# Nanobody substitutions against an N-acetyltransferase domain-containing protein

Target sequence: MSEPLSIHHDLDGHQFETTVDGDRAYLSYMDLGKQTLDIYRTFVPNSLRGRGIAAALTKTALEYADRMGYTVIASCSYVERYMARTEGPAEQD

Starting nanobody, numbered sequentially along the chain: QVQLVESGGGLVQAGGSLRLSCTASGRFSSLGNMAWFRQAPGKEREFLATVSSDGGRTYYMDSVKGRFTISRDKGKNTVYLQMDSLKPEDTAVYYCTATDPEYSPRQYWGQGTQVTVSS

Structure prediction before any mutation:
Amino acid sequence: MSEPLSIHHDLDGHQFETTVDGDRAYLSYMDLGKQTLDIYRTFVPNSLRGRGIAAALTKTALEYADRMGYTVIASCSYVERYMARTEGPAEQD
Amino acid sequence: QVQLVESGGGLVQAGGSLRLSCTASGRFSSLGNMAWFRQAPGKEREFLATVSSDGGRTYYMDSVKGRFTISRDKGKNTVYLQMDSLKPEDTAVYYCTATDPEYSPRQYWGQGTQVTVSS
Repeated sequence: MSEPLSIHHDLDGHQFETTVDGDRAYLSYMDLGKQTLDIYRTFVPNSLRGRGIAAALTKTALEYADRMGYTVIASCSYVERYMARTEGPAEQD
Repeated sequence: QVQLVESGGGLVQAGGSLRLSCTASGRFSSLGNMAWFRQAPGKEREFLATVSSDGGRTYYMDSVKGRFTISRDKGKNTVYLQMDSLKPEDTAVYYCTATDPEYSPRQYWGQGTQVTVSS
């Protein structure tokens, strides 16, 4: 990659986001209360596809949720499949 | 800014039905998920149901599952909550919420509509 991936957590916007080559990718959630987050959208523009950005956003969001004690509901098909397919890359030990 | 306006609240007898509507207006590119919450006097705001932007995915809290149905018109930026088999404990102010993940990322809230269920 020509530039390191930097993911920012926009707490007020309920998003994890990164800008690469002037294009923005993000993962959005909704806070449902009772320590529950609904991750409902993962967006990577076509110009940025194939760089592992969706996986990085998802990993970052799930690590945050785990650290903060949130239960995650995946309304987004990408995140749903990510969670079902893996124990989570952050959970490997 | 996104503005959300709820309507359809009112007084209804236990066992009855109401349909709430919430319409988004203002400046946004496209809305993400929309959801309904409620808040009874002296209680915390409580999530009820959410629906995806294309209307194809829904999720409900157990307390309302089977009685409440969330839906939306993709082209009209309107979300609905059909409430059936209403109980006095459903009495609350009902709030619509939506996100705009693109133009102005944040979770927006309406002012609420009162639903009162009499026994």

Nothing here is measured in a lab: every structure and outcome is a computer prediction.

## CDR3 and its neighbours

Step 1. Binder P101, in CDR3, rests on target Y26 and forms a backbone hydrogen bond to target Q15. Which way does P101W shift predicted affinity?

Result: Sharply downward. The variant has no reliable pose. Proline's compact, rigid ring may shape the loop in a way tryptophan cannot.

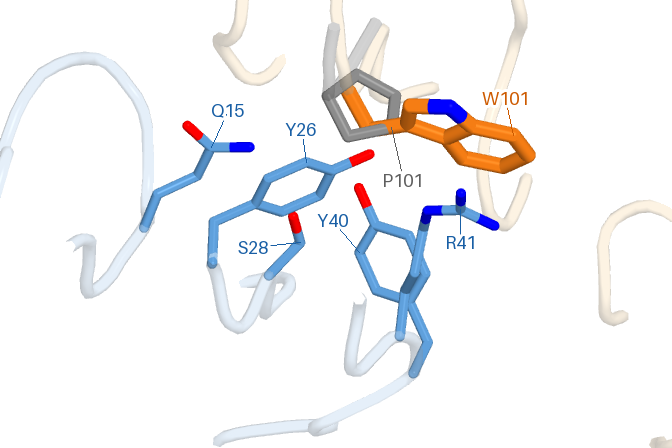
P101W near target Q15, Y26 and Y40, with the old side chain gray, the new one orange and target residues blue. Here and below, any dashes link polar atoms that lie close in one sampled model; a bond that most other predictions lack is treated as absent in the text.

Step 2. Binder T99, in CDR3, packs against and hydrogen-bonds to target Y40. Does T99Y improve predicted binding?

Result: No, a large regression, again without a trustworthy pose. An aromatic ring is probably too bulky here.

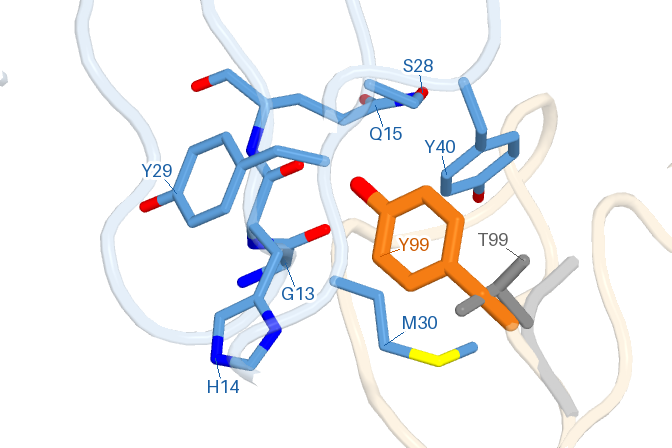
T99Y, laid onto the earlier design's pose, near target S28, M30 and Y40.

Step 3. Binder Q107, in CDR3, lies against target H14 and hydrogen-bonds to it. Would Q107V be a predicted upgrade?

Result: No, a severe downgrade. The placement becomes uncertain, perhaps because valine lacks glutamine's reach and polar tip.

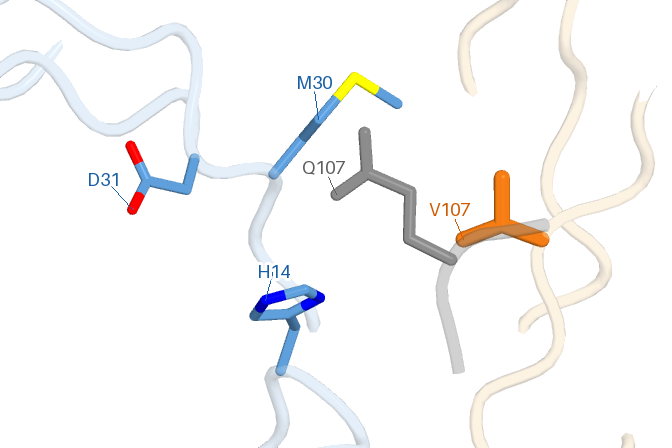
Q107V near target H14, M30 and D31.

Step 4. Binder Y59, in CDR2, covers target L32 and I73, while binder T97, in CDR3, meets target M30. With Y59R/T97I, is modelled binding tightened or loosened?

Result: Loosened. R59 keeps target I73 and bonds to the backbone of target A74 but leaves L32, and I97 only grazes target M30. Binder N33 also loses its bond to target D38. Poorer hydrophobic packing may be responsible, through either substitution.

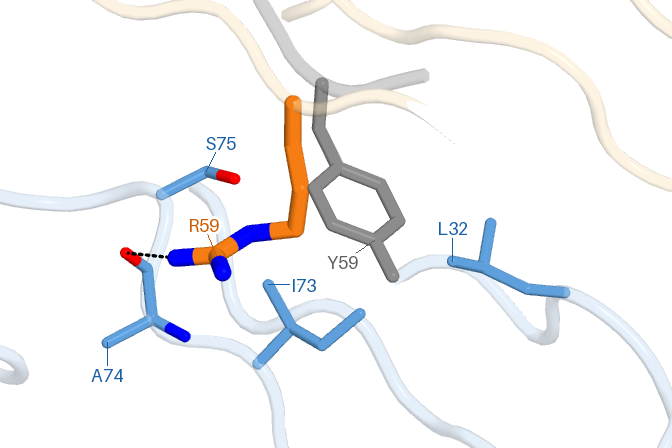
Y59R near target L32, I73 and A74.

Step 5. Binder T99 sits against target Y40, hydrogen-bonded to it. Which way does T99S shift predicted affinity?

Result: Upward, and T99S enters the parent sequence. Serine keeps the hydrogen bond with less packing. Shedding a methyl group may relieve crowding, consistent with tyrosine's poor showing.

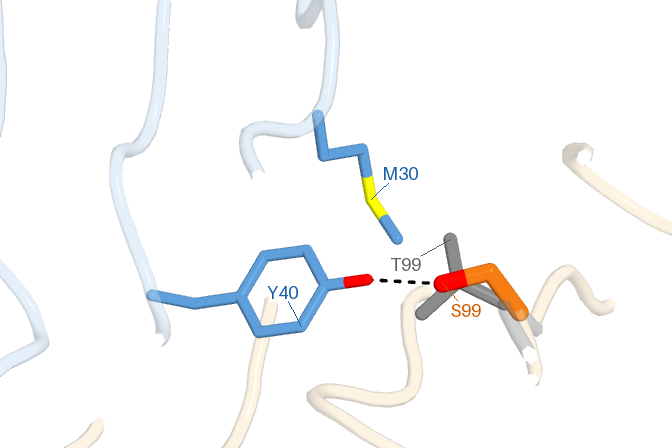
T99S near target M30 and Y40.

Step 6. Binder R106, in CDR3, brushes target D12 and G13. Does R106K improve predicted binding?

Result: No, it is about level, and the parent sequence stays. Lysine keeps the positive charge and the same faint contacts, which probably explains the tie.

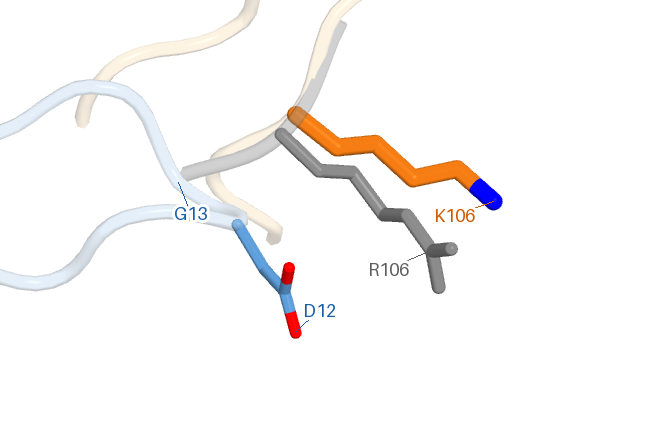
R106K near target D12 and G13.

## Around target D38, Y40 and I73

Step 7. Binder N33, in CDR1, hydrogen-bonds to target D38 and leans on target Y40. Would N33G be a predicted upgrade?

Result: No, a downgrade. Glycine scarcely reaches target M30 and Y40. Binder T50 picks up a bond to target D38, but apparently cannot make up for the missing amide and its packing.

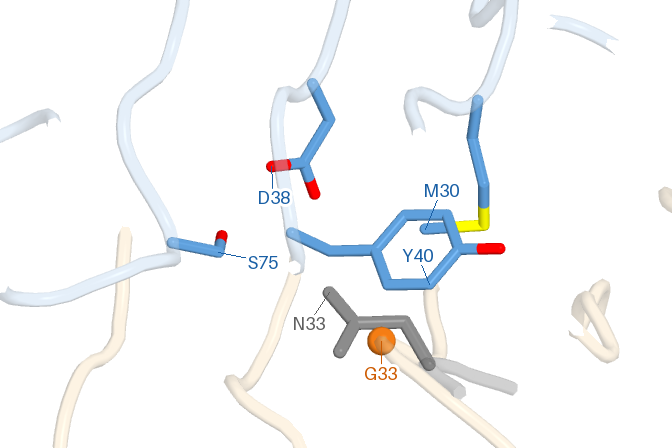
N33G near target M30, D38 and Y40.

Step 8. In CDR2, binder T50 skims target D38 and binder Y59 rests on target I73. With T50L/Y59E, is modelled binding tightened or loosened?

Result: Greatly loosened. L50 presses against target L32 and D38, while E59 nearly loses target I73. A greasy group beside aspartate and a charge beside isoleucine are both plausible mismatches.

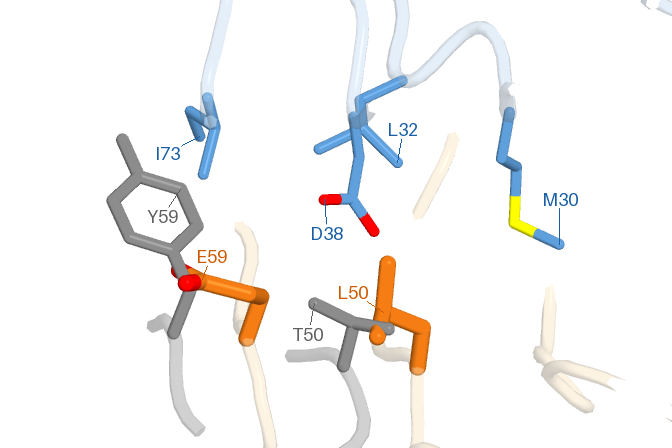
T50L/Y59E near target L32, D38 and I73.

Step 9. Binder G32, in CDR1, has only glancing contact with target Y40 and R41. Which way does G32V shift predicted affinity?

Result: Neither way, so the parent sequence stands. Valine finds no lasting partner. Binder L31 gains packing on target R41, and binder N33 and Q107 on target M30, while binder S99 loses its bond to target Y40. These shifts may cancel.

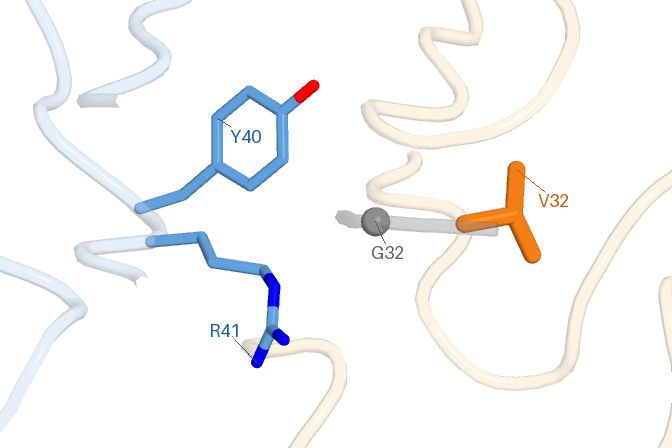
G32V near target Y40 and R41.

Step 10. Binder G32 lies at the fringe of target Y40 and R41, and binder S99 bonds to that Y40. Does G32K/S99F improve predicted binding?

Result: No, a large regression. K32 puts a positive charge against target R41. F99 packs against target M30 and Y40 but has no hydroxyl, and binder N33 loses its bond to target D38. Repulsion, crowding or both could be responsible.

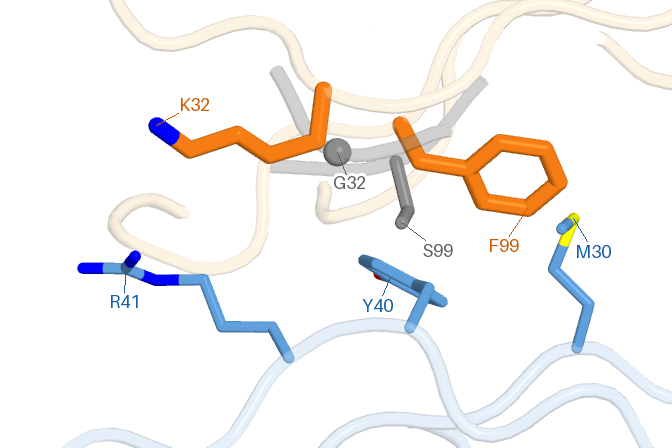
G32K/S99F near target M30, Y40 and R41.

Step 11. Binder Y59 contacts target I73, and binder E102, in CDR3, packs and hydrogen-bonds with target Y26. Would Y59R/E102N be a predicted upgrade?

Result: No, a steep downgrade with no dependable pose. Losing a ring at 59 or a negative charge at 102 could matter, but the effects cannot be separated.

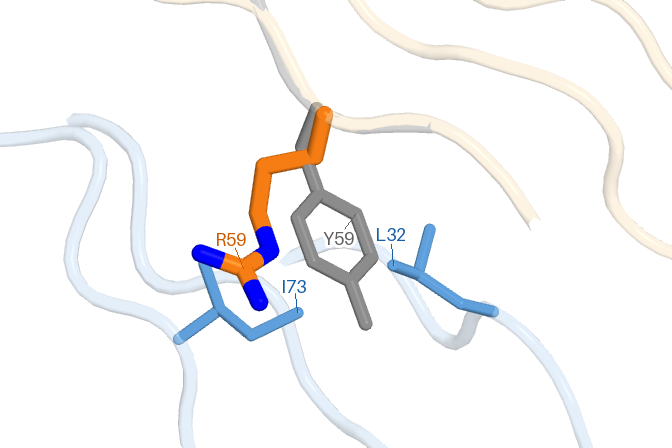
Y59R, laid onto the earlier design's pose, near target L32 and I73.

Step 12. Binder Y59 and T97 rest on target I73 and M30, respectively. With Y59H/T97N, is modelled binding tightened or loosened?

Result: Loosened, despite a new salt bridge from binder R106 to target E17. H59 retains target I73, but N97 hardly meets target M30, and binder N33 loses its bond to target D38. Asparagine may suit methionine poorly, though neither substitution is tested alone.

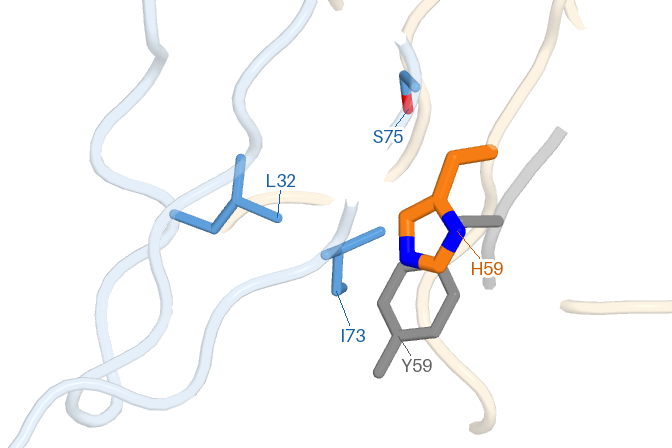
Y59H near target L32, I73 and S75.

## CDR1 and the other loops

Step 13. Binder L31, in CDR1, just reaches target R41, and binder R106 grazes target D12 and G13. Which way does L31Y/R106K shift predicted affinity?

Result: Upward, and both join the parent sequence. Y31 lies against target R41, while K106 stays marginal. Binder N33 gains target M30 and binder T50 bonds to target D38, though binder S99 loses its bond to target Y40. Since R106K alone was neutral, tyrosine probably drives the gain, as aromatic rings pair well with arginine.

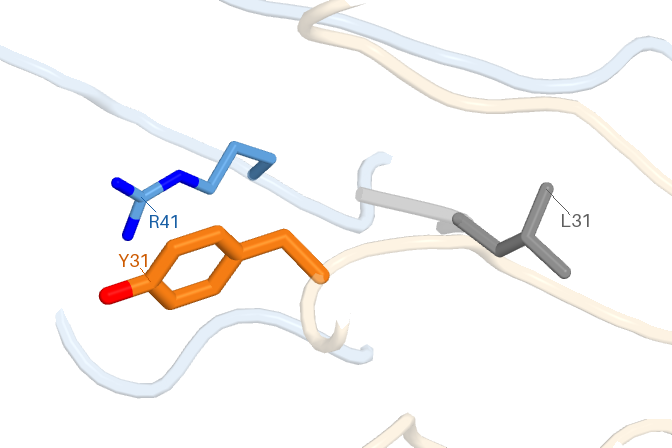
L31Y near target R41, with the old binder laid onto the new pose.

Step 14. Binder N33 contacts target M30 and Y40 and hydrogen-bonds to target D38. Does N33Q improve predicted binding?

Result: Yes, and it is carried forward, even though binder R57 now sits near the like-charged target R81. Glutamine keeps asparagine's contacts and adds a hydrogen bond to target S75. Its extra methylene likely lets the amide reach both partners.

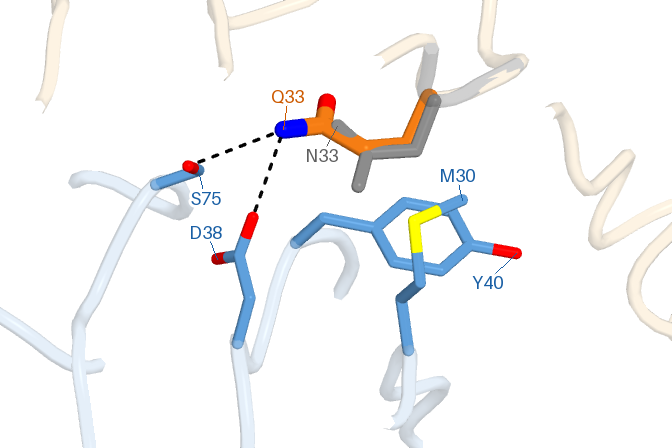
N33Q near target M30, D38, Y40 and S75.

Step 15. Binder S52, in CDR2, sits against target S75. Would S52P be a predicted upgrade?

Result: No, a downgrade. Proline largely loses that contact. Binder D54 gains bonds to target S77, but binder R57 leaves target S75 and S77, suggesting that proline reshapes the loop unfavorably.

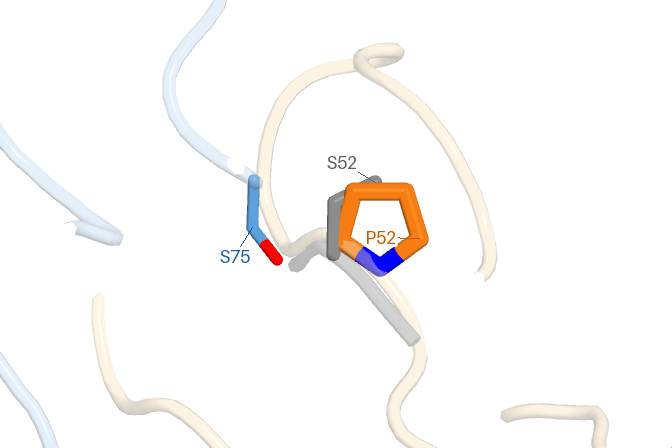
S52P near target S75.

Step 16. Binder T97 packs against target M30. With T97M, is modelled binding tightened or loosened?

Result: Seemingly neither, and the parent sequence keeps threonine. Methionine preserves the contact, which may be all this position needs. Regained bonds from binder S99 to target Y40 and binder Q107 to target H14 bring no evident benefit.

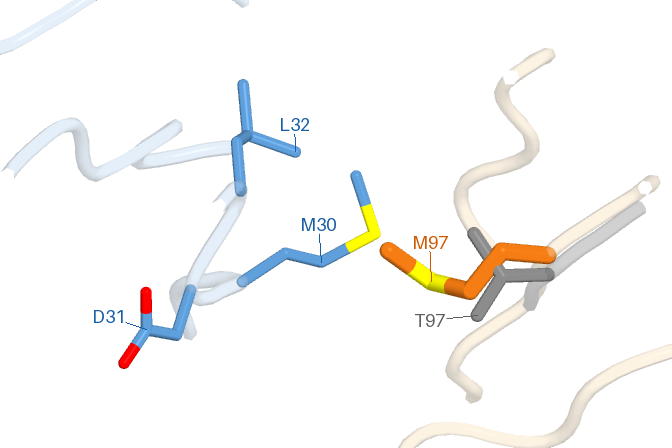
T97M near target M30, D31 and L32.

Step 17. Binder Q33 contacts target M30 and Y40 and bonds to target D38 and S75. Binder P101 meets target Y26, Y40 and R41, with a backbone bond to target Q15. Which way does Q33A/P101I shift predicted affinity?

Result: Sharply downward. A33 retains the packing but neither hydrogen bond. I101 touches target Y26, S28 and R41 but loses Q15 and Y40, and binder E102 stops packing on target Y26. Either substitution could account for the drop.

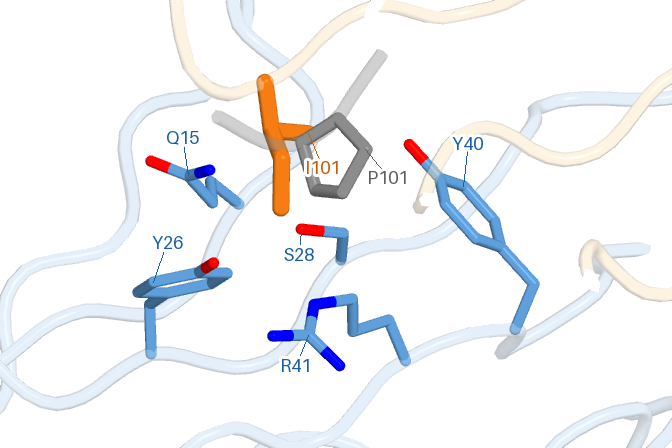
Q33A/P101I, shown at position 101, near target Q15, Y26, S28, Y40 and R41.

## What the target wants

The best design carries L31Y/N33Q/T99S/R106K and is predicted to bind far better than the start, with a confidently modelled interface.

Final sequence: QVQLVESGGGLVQAGGSLRLSCTASGRFSSYGQMAWFRQAPGKEREFLATVSSDGGRTYYMDSVKGRFTISRDKGKNTVYLQMDSLKPEDTAVYYCTASDPEYSPKQYWGQGTQVTVSS

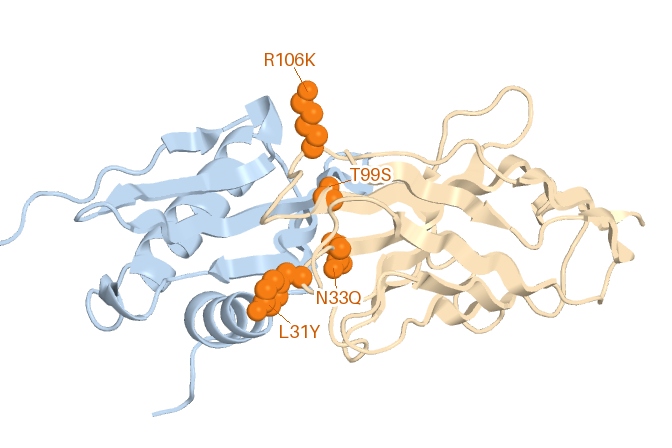
The final complex, with the target pale blue, the binder pale orange and side chains that differ from the start as orange spheres.

The predictions favor glutamine at binder position 33, bridging target D38 and S75, and probably tyrosine at 31, against target R41. Binder 99 does best with a small residue beside target Y40, although its hydrogen bond appears dispensable. They also favor keeping binder P101 against target Y26 and Q15, binder S52 against target S75, and binder Q107, which ends up against target M30 and the backbone of D31.

In the final model, binder F37 and F47 cover target L32, and binder R57 forms a salt bridge with target E80, but none is tested by substitution. Binder Y59, on target I73, and binder E102, on target Y26, seem worth keeping, though they are changed only in pairs. Binder 97 accepts threonine or methionine against target M30, and binder 106 accepts arginine or lysine.

The predictions argue against aromatic bulk at binder 99 or 101, removing the amide at 33 or 107, and proline at 52. Less certainly, they discourage a positive charge beside target R41 and a greasy side chain beside target D38.